The binder covered a largely nonpolar patch on a DUF2288 domain-containing protein from Burkholderiales, where helices and loops presented aromatic rings and small alanines within a rim of charged side chains. The binder, a 66-residue miniprotein, laid two helices across it.

Target sequence: MSKLQLTATDILRSRLNQETARLPFAELFRHFAAGSVVLVADGLDLVEVAVQFSQDNKTQVAQWMESGKIARASDQDAQKWVDQAQELWAVVVSPWVLVQENKASA

Starting binder: SAEERRMIDMMFDGWREIIKEFDEYFDEFFEEIKGSDSASDALVVVKAIREFMLERQEEFFAENLQ

The binder's first helix ran from the target's K58 and A62 past W96 to R30, and its second crossed the target's F29, F32 and A33 toward R72. Every structure described here, and every gain or loss in binding, was a computational estimate rather than a measurement.

## Design 1: R5H, F30R, I49V, R50I

In the starting binder, R5 hydrogen-bonded to target T59, F30 lay against target F29, R30 and A33, and I49 touched A33. R50 rested on target F32, A33 and S74, bonded to the A73 backbone and paired with D75. With all four changed, the binder was predicted to stick far worse. It had no reliable pose, but isoleucine could not supply R50's polar bonds, and an arginine at 30 may have repelled the target's R30.

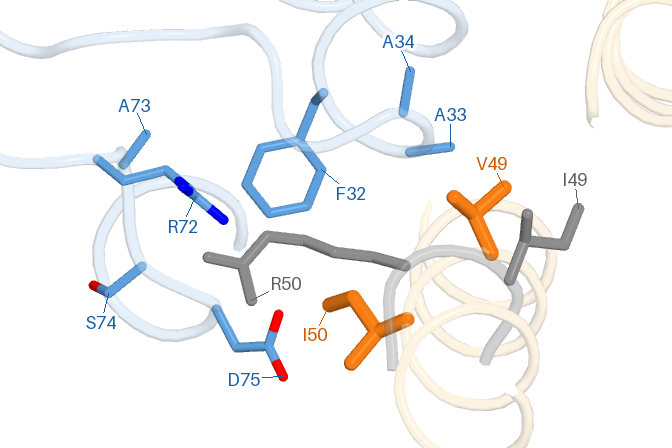
R50I and I49V laid onto the earlier pose near target F32, A33 and D75, with old side chains gray, new ones orange and target residues blue. Throughout, dashed lines are the polar contacts of just the one model drawn; the discussion ignores those that don't recur across predictions.

## Design 2: F22A, V46A

Binder F22 covered target A33 and A34, and V46 sat against target F29, F32 and A33. For predicted binding, shortening both to alanine was harmful. The complex could not be modelled with confidence; together, the changes may have stripped too much nonpolar surface from around A33.

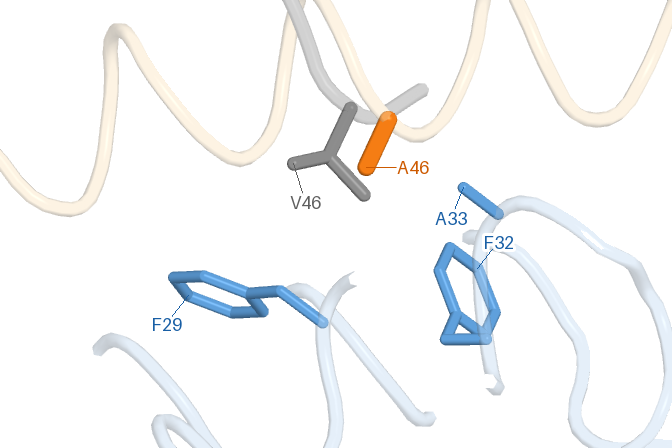
V46A beside target F29, F32 and A33.

## Design 3: F22Y, F30L, V46A, M53H

Binder F22, F30 and V46 surrounded target A33, while M53 touched target A34. The computed call on changing all four was unfavorable. No dependable pose emerged, though smaller or more polar side chains plausibly made a poorer cover for these alanines.

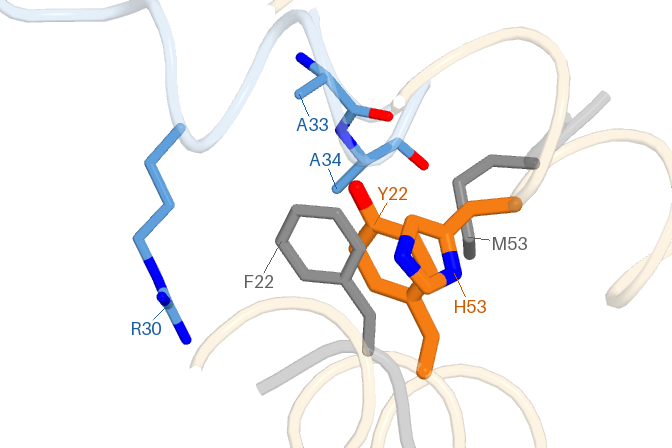
F22Y and M53H near target R30, A33 and A34.

## Design 4: R16K, S40A, R50Y, M53Q

Binder R16 grazed target S94 and P95, and S40 grazed V82 and D83; R50 paired with target D75 and M53 met A34. Carrying these changes, the binder formed a weaker predicted interaction than the starting design. Its placement was uncertain, but tyrosine, like isoleucine before it, lacked the charge to pair with D75.

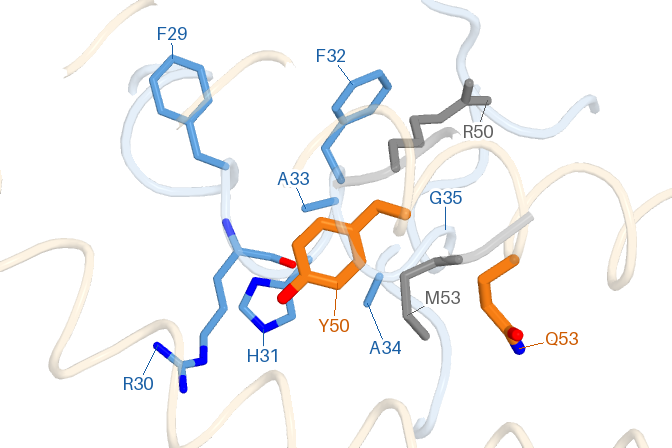
R50Y and M53Q laid onto the earlier pose near target F32, A33 and A34.

## Design 5: D23E, L43H

Binder D23 formed a salt bridge with target R30, and L43 nestled among target F29, A78, Q79 and V82. The binder bearing both changes was expected to stick far worse than the starting design. Again the pose was unresolved. Glutamate preserved the charge at 23, so the likelier culprit was a polar histidine in a mostly nonpolar hollow.

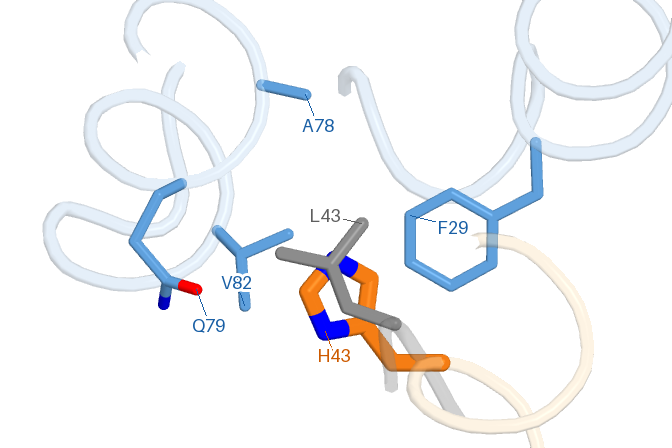
L43H among target F29, A78, Q79 and V82.

## Design 6: W15Q, S40K

Binder W15 leaned on target G35 and W96, while S40 scarcely reached target V82 and D83. For modelled binding, the pair was beneficial, and this became the best design so far, with both changes carried forward.

Q15 hydrogen-bonded to the target's A34 backbone, S36 and R72 while lying against P95 and W96. K40 reached V82 and D83, and binder I33 gained contact with target F29. Glutamine's amide probably satisfied polar groups that tryptophan had not, and lysine offered length and positive charge beside an aspartate. Their separate shares were unknown.

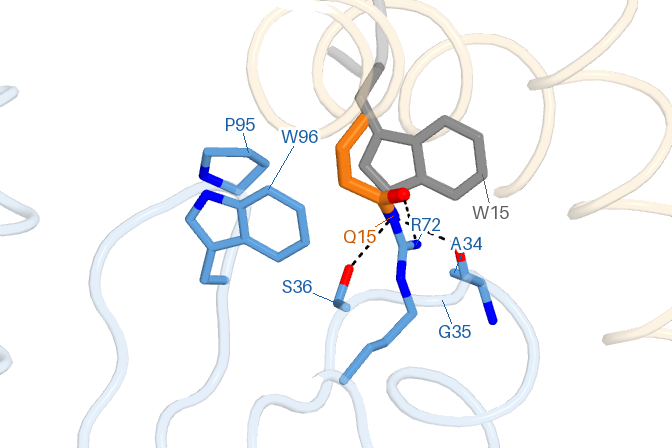
W15Q among target A34, S36, R72, P95 and W96.

## Design 7: E4R, I8L, V46A, Q57I

Binder E4 lay near the like-charged target E66, I8 touched target A62, V46 met F29, F32 and A33, and Q57 hydrogen-bonded to R72. Against the best design so far, the computed verdict was strongly unfavorable. R4 gained a salt bridge with E66 and L8 kept A62, but A46 only brushed its neighbors and I57 lost steady contact. A new charge pair at the rim apparently could not offset those losses.

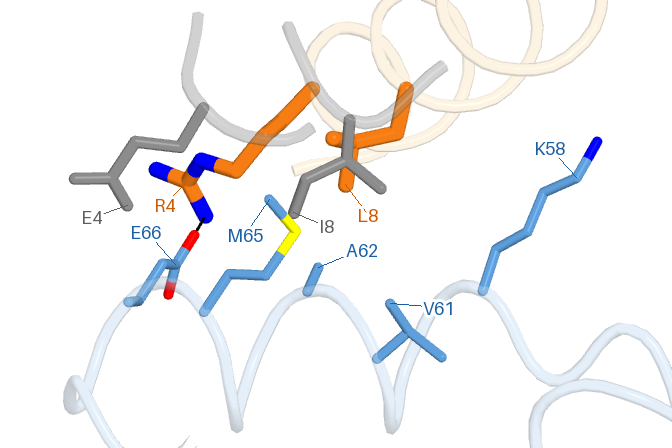
I8L and E4R near target K58, A62 and E66.

## Design 8: F12W, A42V, L43A, R50I

Binder F12 rested on target F53 and W96, A42 and L43 both met target F29, and R50 paired with D75. With these changes, the predicted interaction was far weaker than that of the best design so far. No trustworthy pose was found. Larger residues at 12 and 42 may have crowded the interface, while those at 43 and 50 gave up packing and charge.

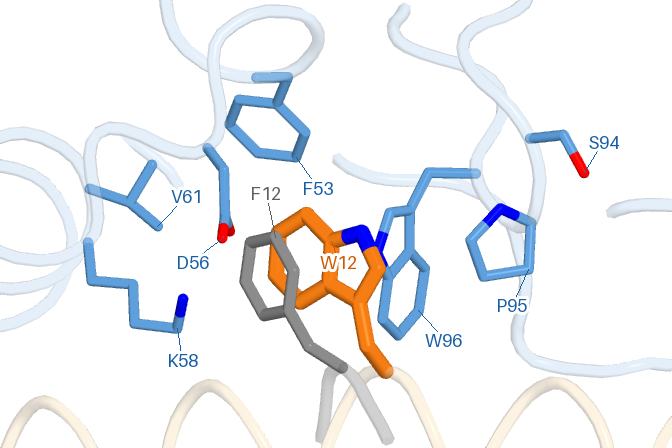
F12W near target F53, P95 and W96.

## Design 9: F12Y, Q57K

Binder F12 lay between target F53 and W96, and Q57 bonded to target R72. The altered binder was predicted to stick worse than the best design so far. Y12 kept both aromatic partners and added P95, whereas K57 set a positive charge beside R72. Trading a hydrogen bond for repulsion was the simplest explanation, although the added hydroxyl may also have mattered.

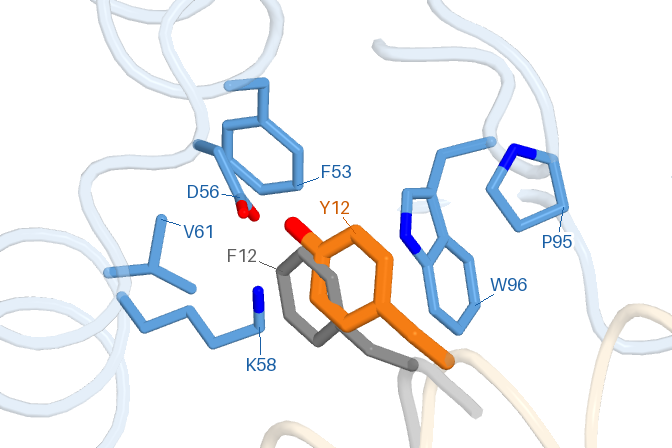
F12Y beside target F53, P95 and W96.

## Design 10: I8F, F12L

Binder I8 touched target A62, one turn from F12 and its partners, target F53 and W96. For predicted binding, this exchange of aliphatic and aromatic character was harmful. F8 met K58 and V61 instead of A62, and L12 touched P95 and W96 but left F53. Shape seemed to count for more here than overall hydrophobicity.

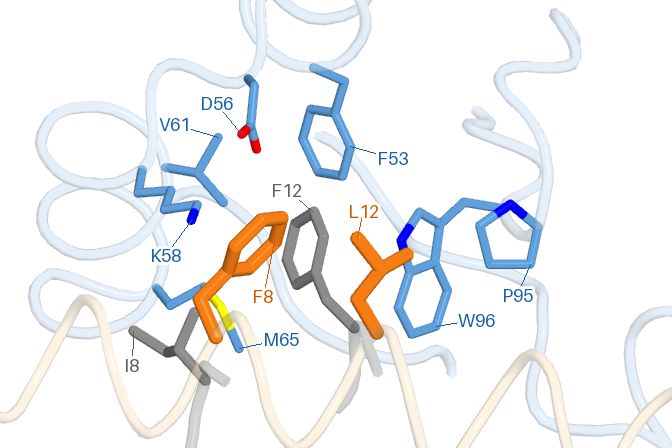
F12L and I8F near target F53, K58, V61 and W96.

## Design 11: F12Y, L43I, I49L, L54Q

Binder F12 met target F53 and W96, L43 filled the hollow beside target F29, I49 touched A33, and L54 lay along R72. The computed call on this set was unfavorable. Y12 and L49 made only glancing contact, Q54 made none that lasted, and I43 kept F29 and V82 but lost A78 and Q79. Isoleucine branches nearer the backbone than leucine, which may have limited its reach.

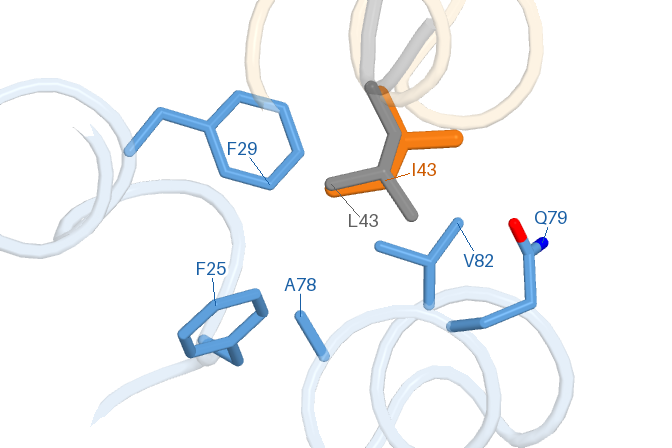
L43I near target F29, A78, Q79 and V82.

## Design 12: F30A, A39H

Binder F30 covered target F29, R30 and A33, and A39 touched F29. Carrying both changes, the binder formed a weaker modelled interaction than the best design so far. H39 added target A26, but A30 lost steady contact, and the salt bridge from binder D27 to target R30 disappeared. The phenylalanine may have braced its neighbors as well as covering the target.

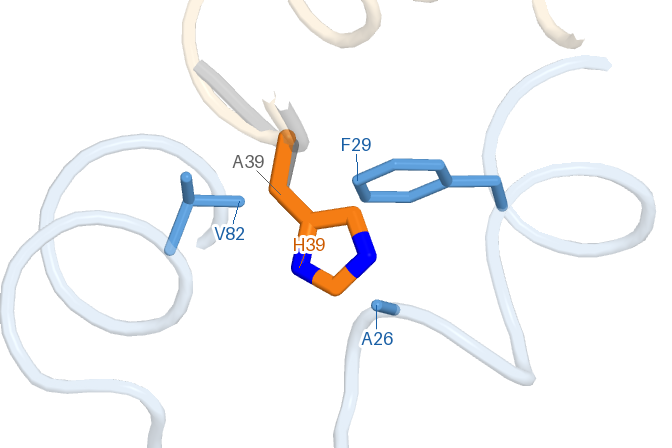
A39H beside target A26, F29 and V82.

## Design 13: F22G, V46A

Binder F22 now lay on target R30, A33 and A34, and V46 on F29, F32 and A33. With both shortened, the binder was expected to stick worse than the best design so far. G22 had no steady partner and A46 just skimmed the surface. Binder F26 and M53 picked up target A34, seemingly too little compensation; glycine also tends to destabilize helices.

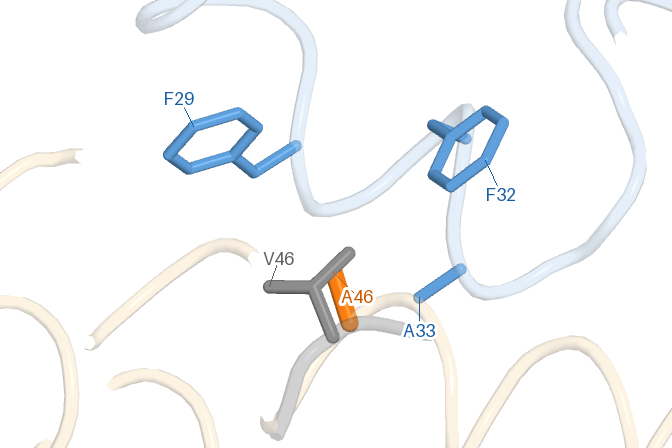
V46A facing target F29, F32 and A33.

## Design 14: V46A, I49V

Binder V46 and I49 shared target A33, with V46 also meeting F29 and F32. Trimming both was harmful to computed binding. V49 still reached A33, but A46 hardly engaged, and binder F30 and I33 lost target F29. The valine at 46 probably helped seat the helix on this patch.

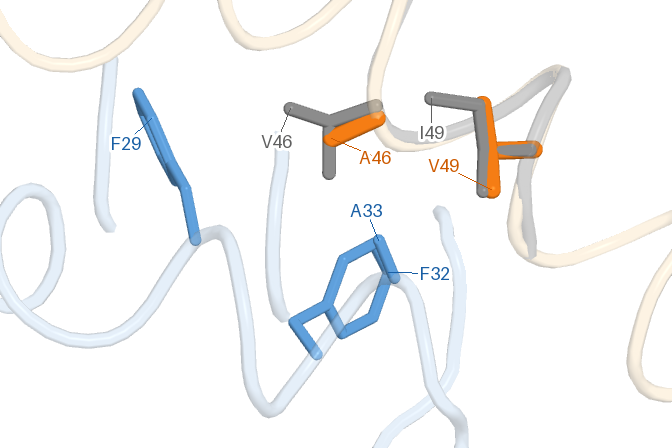
V46A and I49V over target F29, F32 and A33.

## Design 15: I19N, F22A, Y25L, A39E

Binder I19 touched target P95, F22 covered target R30, A33 and A34, Y25 had no steady partner, and A39 met F29. The predicted effect on binding was strongly favorable, making this the best design so far, and all four changes were carried forward.

N19 hydrogen-bonded to the target's P95 backbone, A22 retained A34, E39 touched A26, and L25 stayed off the target. Binder F26 gained target F29 as binder F30 let go of F29 and R30, and Q15 lost its bond to S36 while staying in contact. The new backbone bond and repacking may both have helped, though no change was isolated. F22A had also appeared in design 2, so its value may depend on its company, perhaps an intact V46.

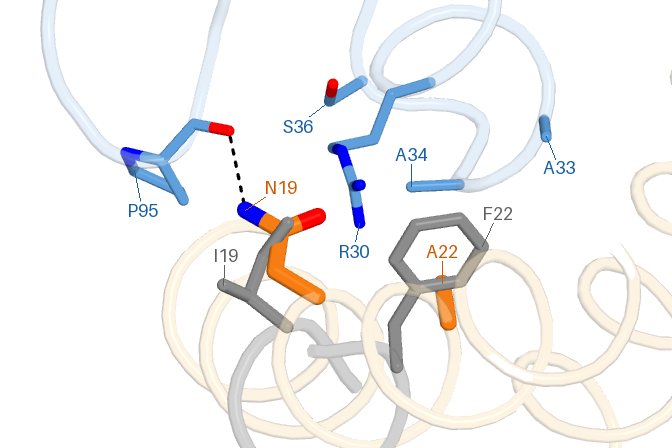
F22A and I19N near target A33, A34 and P95.

## Design 16: D9E, F12Y, I18L, K47L

Binder D9 paired with target K58 despite the nearby D56, F12 met F53 and W96, and I18 grazed A34. K47 lay on target D75 and bonded to Q79. Carrying these changes, the binder had a weaker predicted interaction than the new best design. Y12 kept its partners and L18 lost contact. E9 touched K58 without a salt bridge, and L47 touched F32 and D75 without bonding to Q79, suggesting that packing could not replace those polar links.

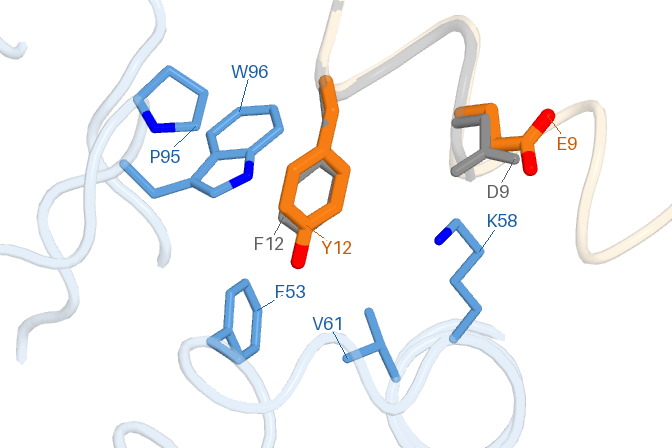
F12Y and D9E near target F53, K58 and W96.

## Design 17: E4A, I8V

Binder E4 touched target A62 close to the like-charged E66, and I8 met target K58, V61 and A62. The binder with both shortened was predicted to stick worse than the best design so far. A4 touched E66 without repulsion and V8 kept the same partners, so the contacts did not readily explain the decline.

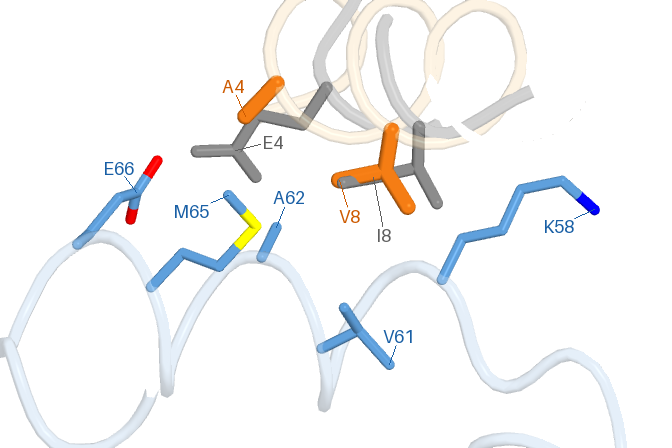
I8V and E4A near target K58, V61, A62 and E66.

## Design 18: F26L, I49V

Binder F26 spanned target F29, R30 and A33, and I49 touched A33. For predicted binding, these changes were very harmful. V49 kept A33, while L26 kept R30 and A33 but lost F29, which binder F30 and A42 now touched. The ring at 26 may have become central after the repacking, although I49V, also present in the unfavorable designs 1 and 14, could share the blame.

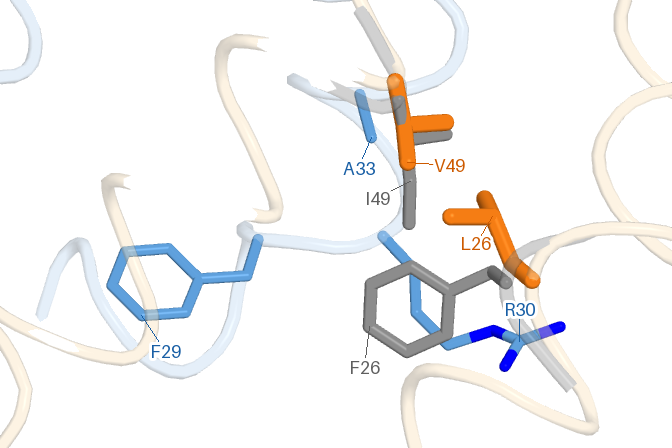
F26L and I49V beside target F29, R30 and A33.

## What the target asked of a binder

Design 15 was the best overall, predicted to bind far better than the start and with a confidently modelled interface. It carried W15Q, I19N, F22A, Y25L, A39E and S40K.

Final binder: SAEERRMIDMMFDGQREINKEADELFDEFFEEIKGSDSEKDALVVVKAIREFMLERQEEFFAENLQ

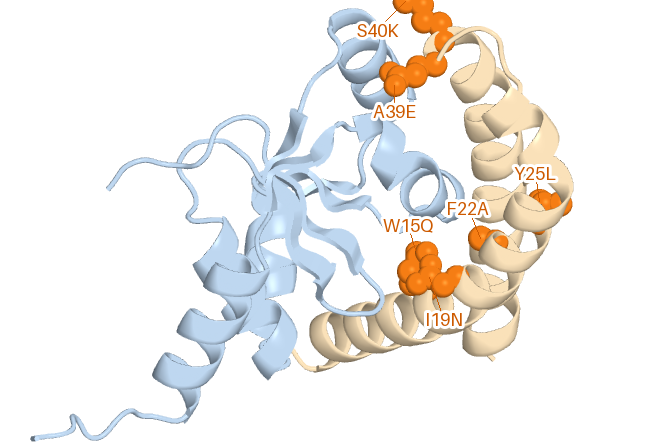
The final complex, with the target pale blue, the binder pale orange and side chains that differ from the start as orange spheres.

Because changes always came in groups, each preference remained an inference. The predictions favored a closely fitted nonpolar center: binder F26, V46 and I49 over the target's F29, F32 and A33 patch, L43 in the hollow by V82, F12 against F53 and W96, and I8 beside A62. Small amides at binder 15 and 19 suited the target's backbone at A34 and P95, and alanine sufficed at 22 in that setting.

Around this center, the predictions favored complementary charges: binder R50 with target D75, K40 with D83, D9 with K58, and D23 and D27 with R30. Hydrogen bonds from binder K47 to target Q79 and from Q57 to R72 completed the rim. The predictions argued against shrinking binder 26, 46 or 49, replacing F12, L43 or R50 even with similar residues, and placing a positive charge opposite the target's R30 or R72.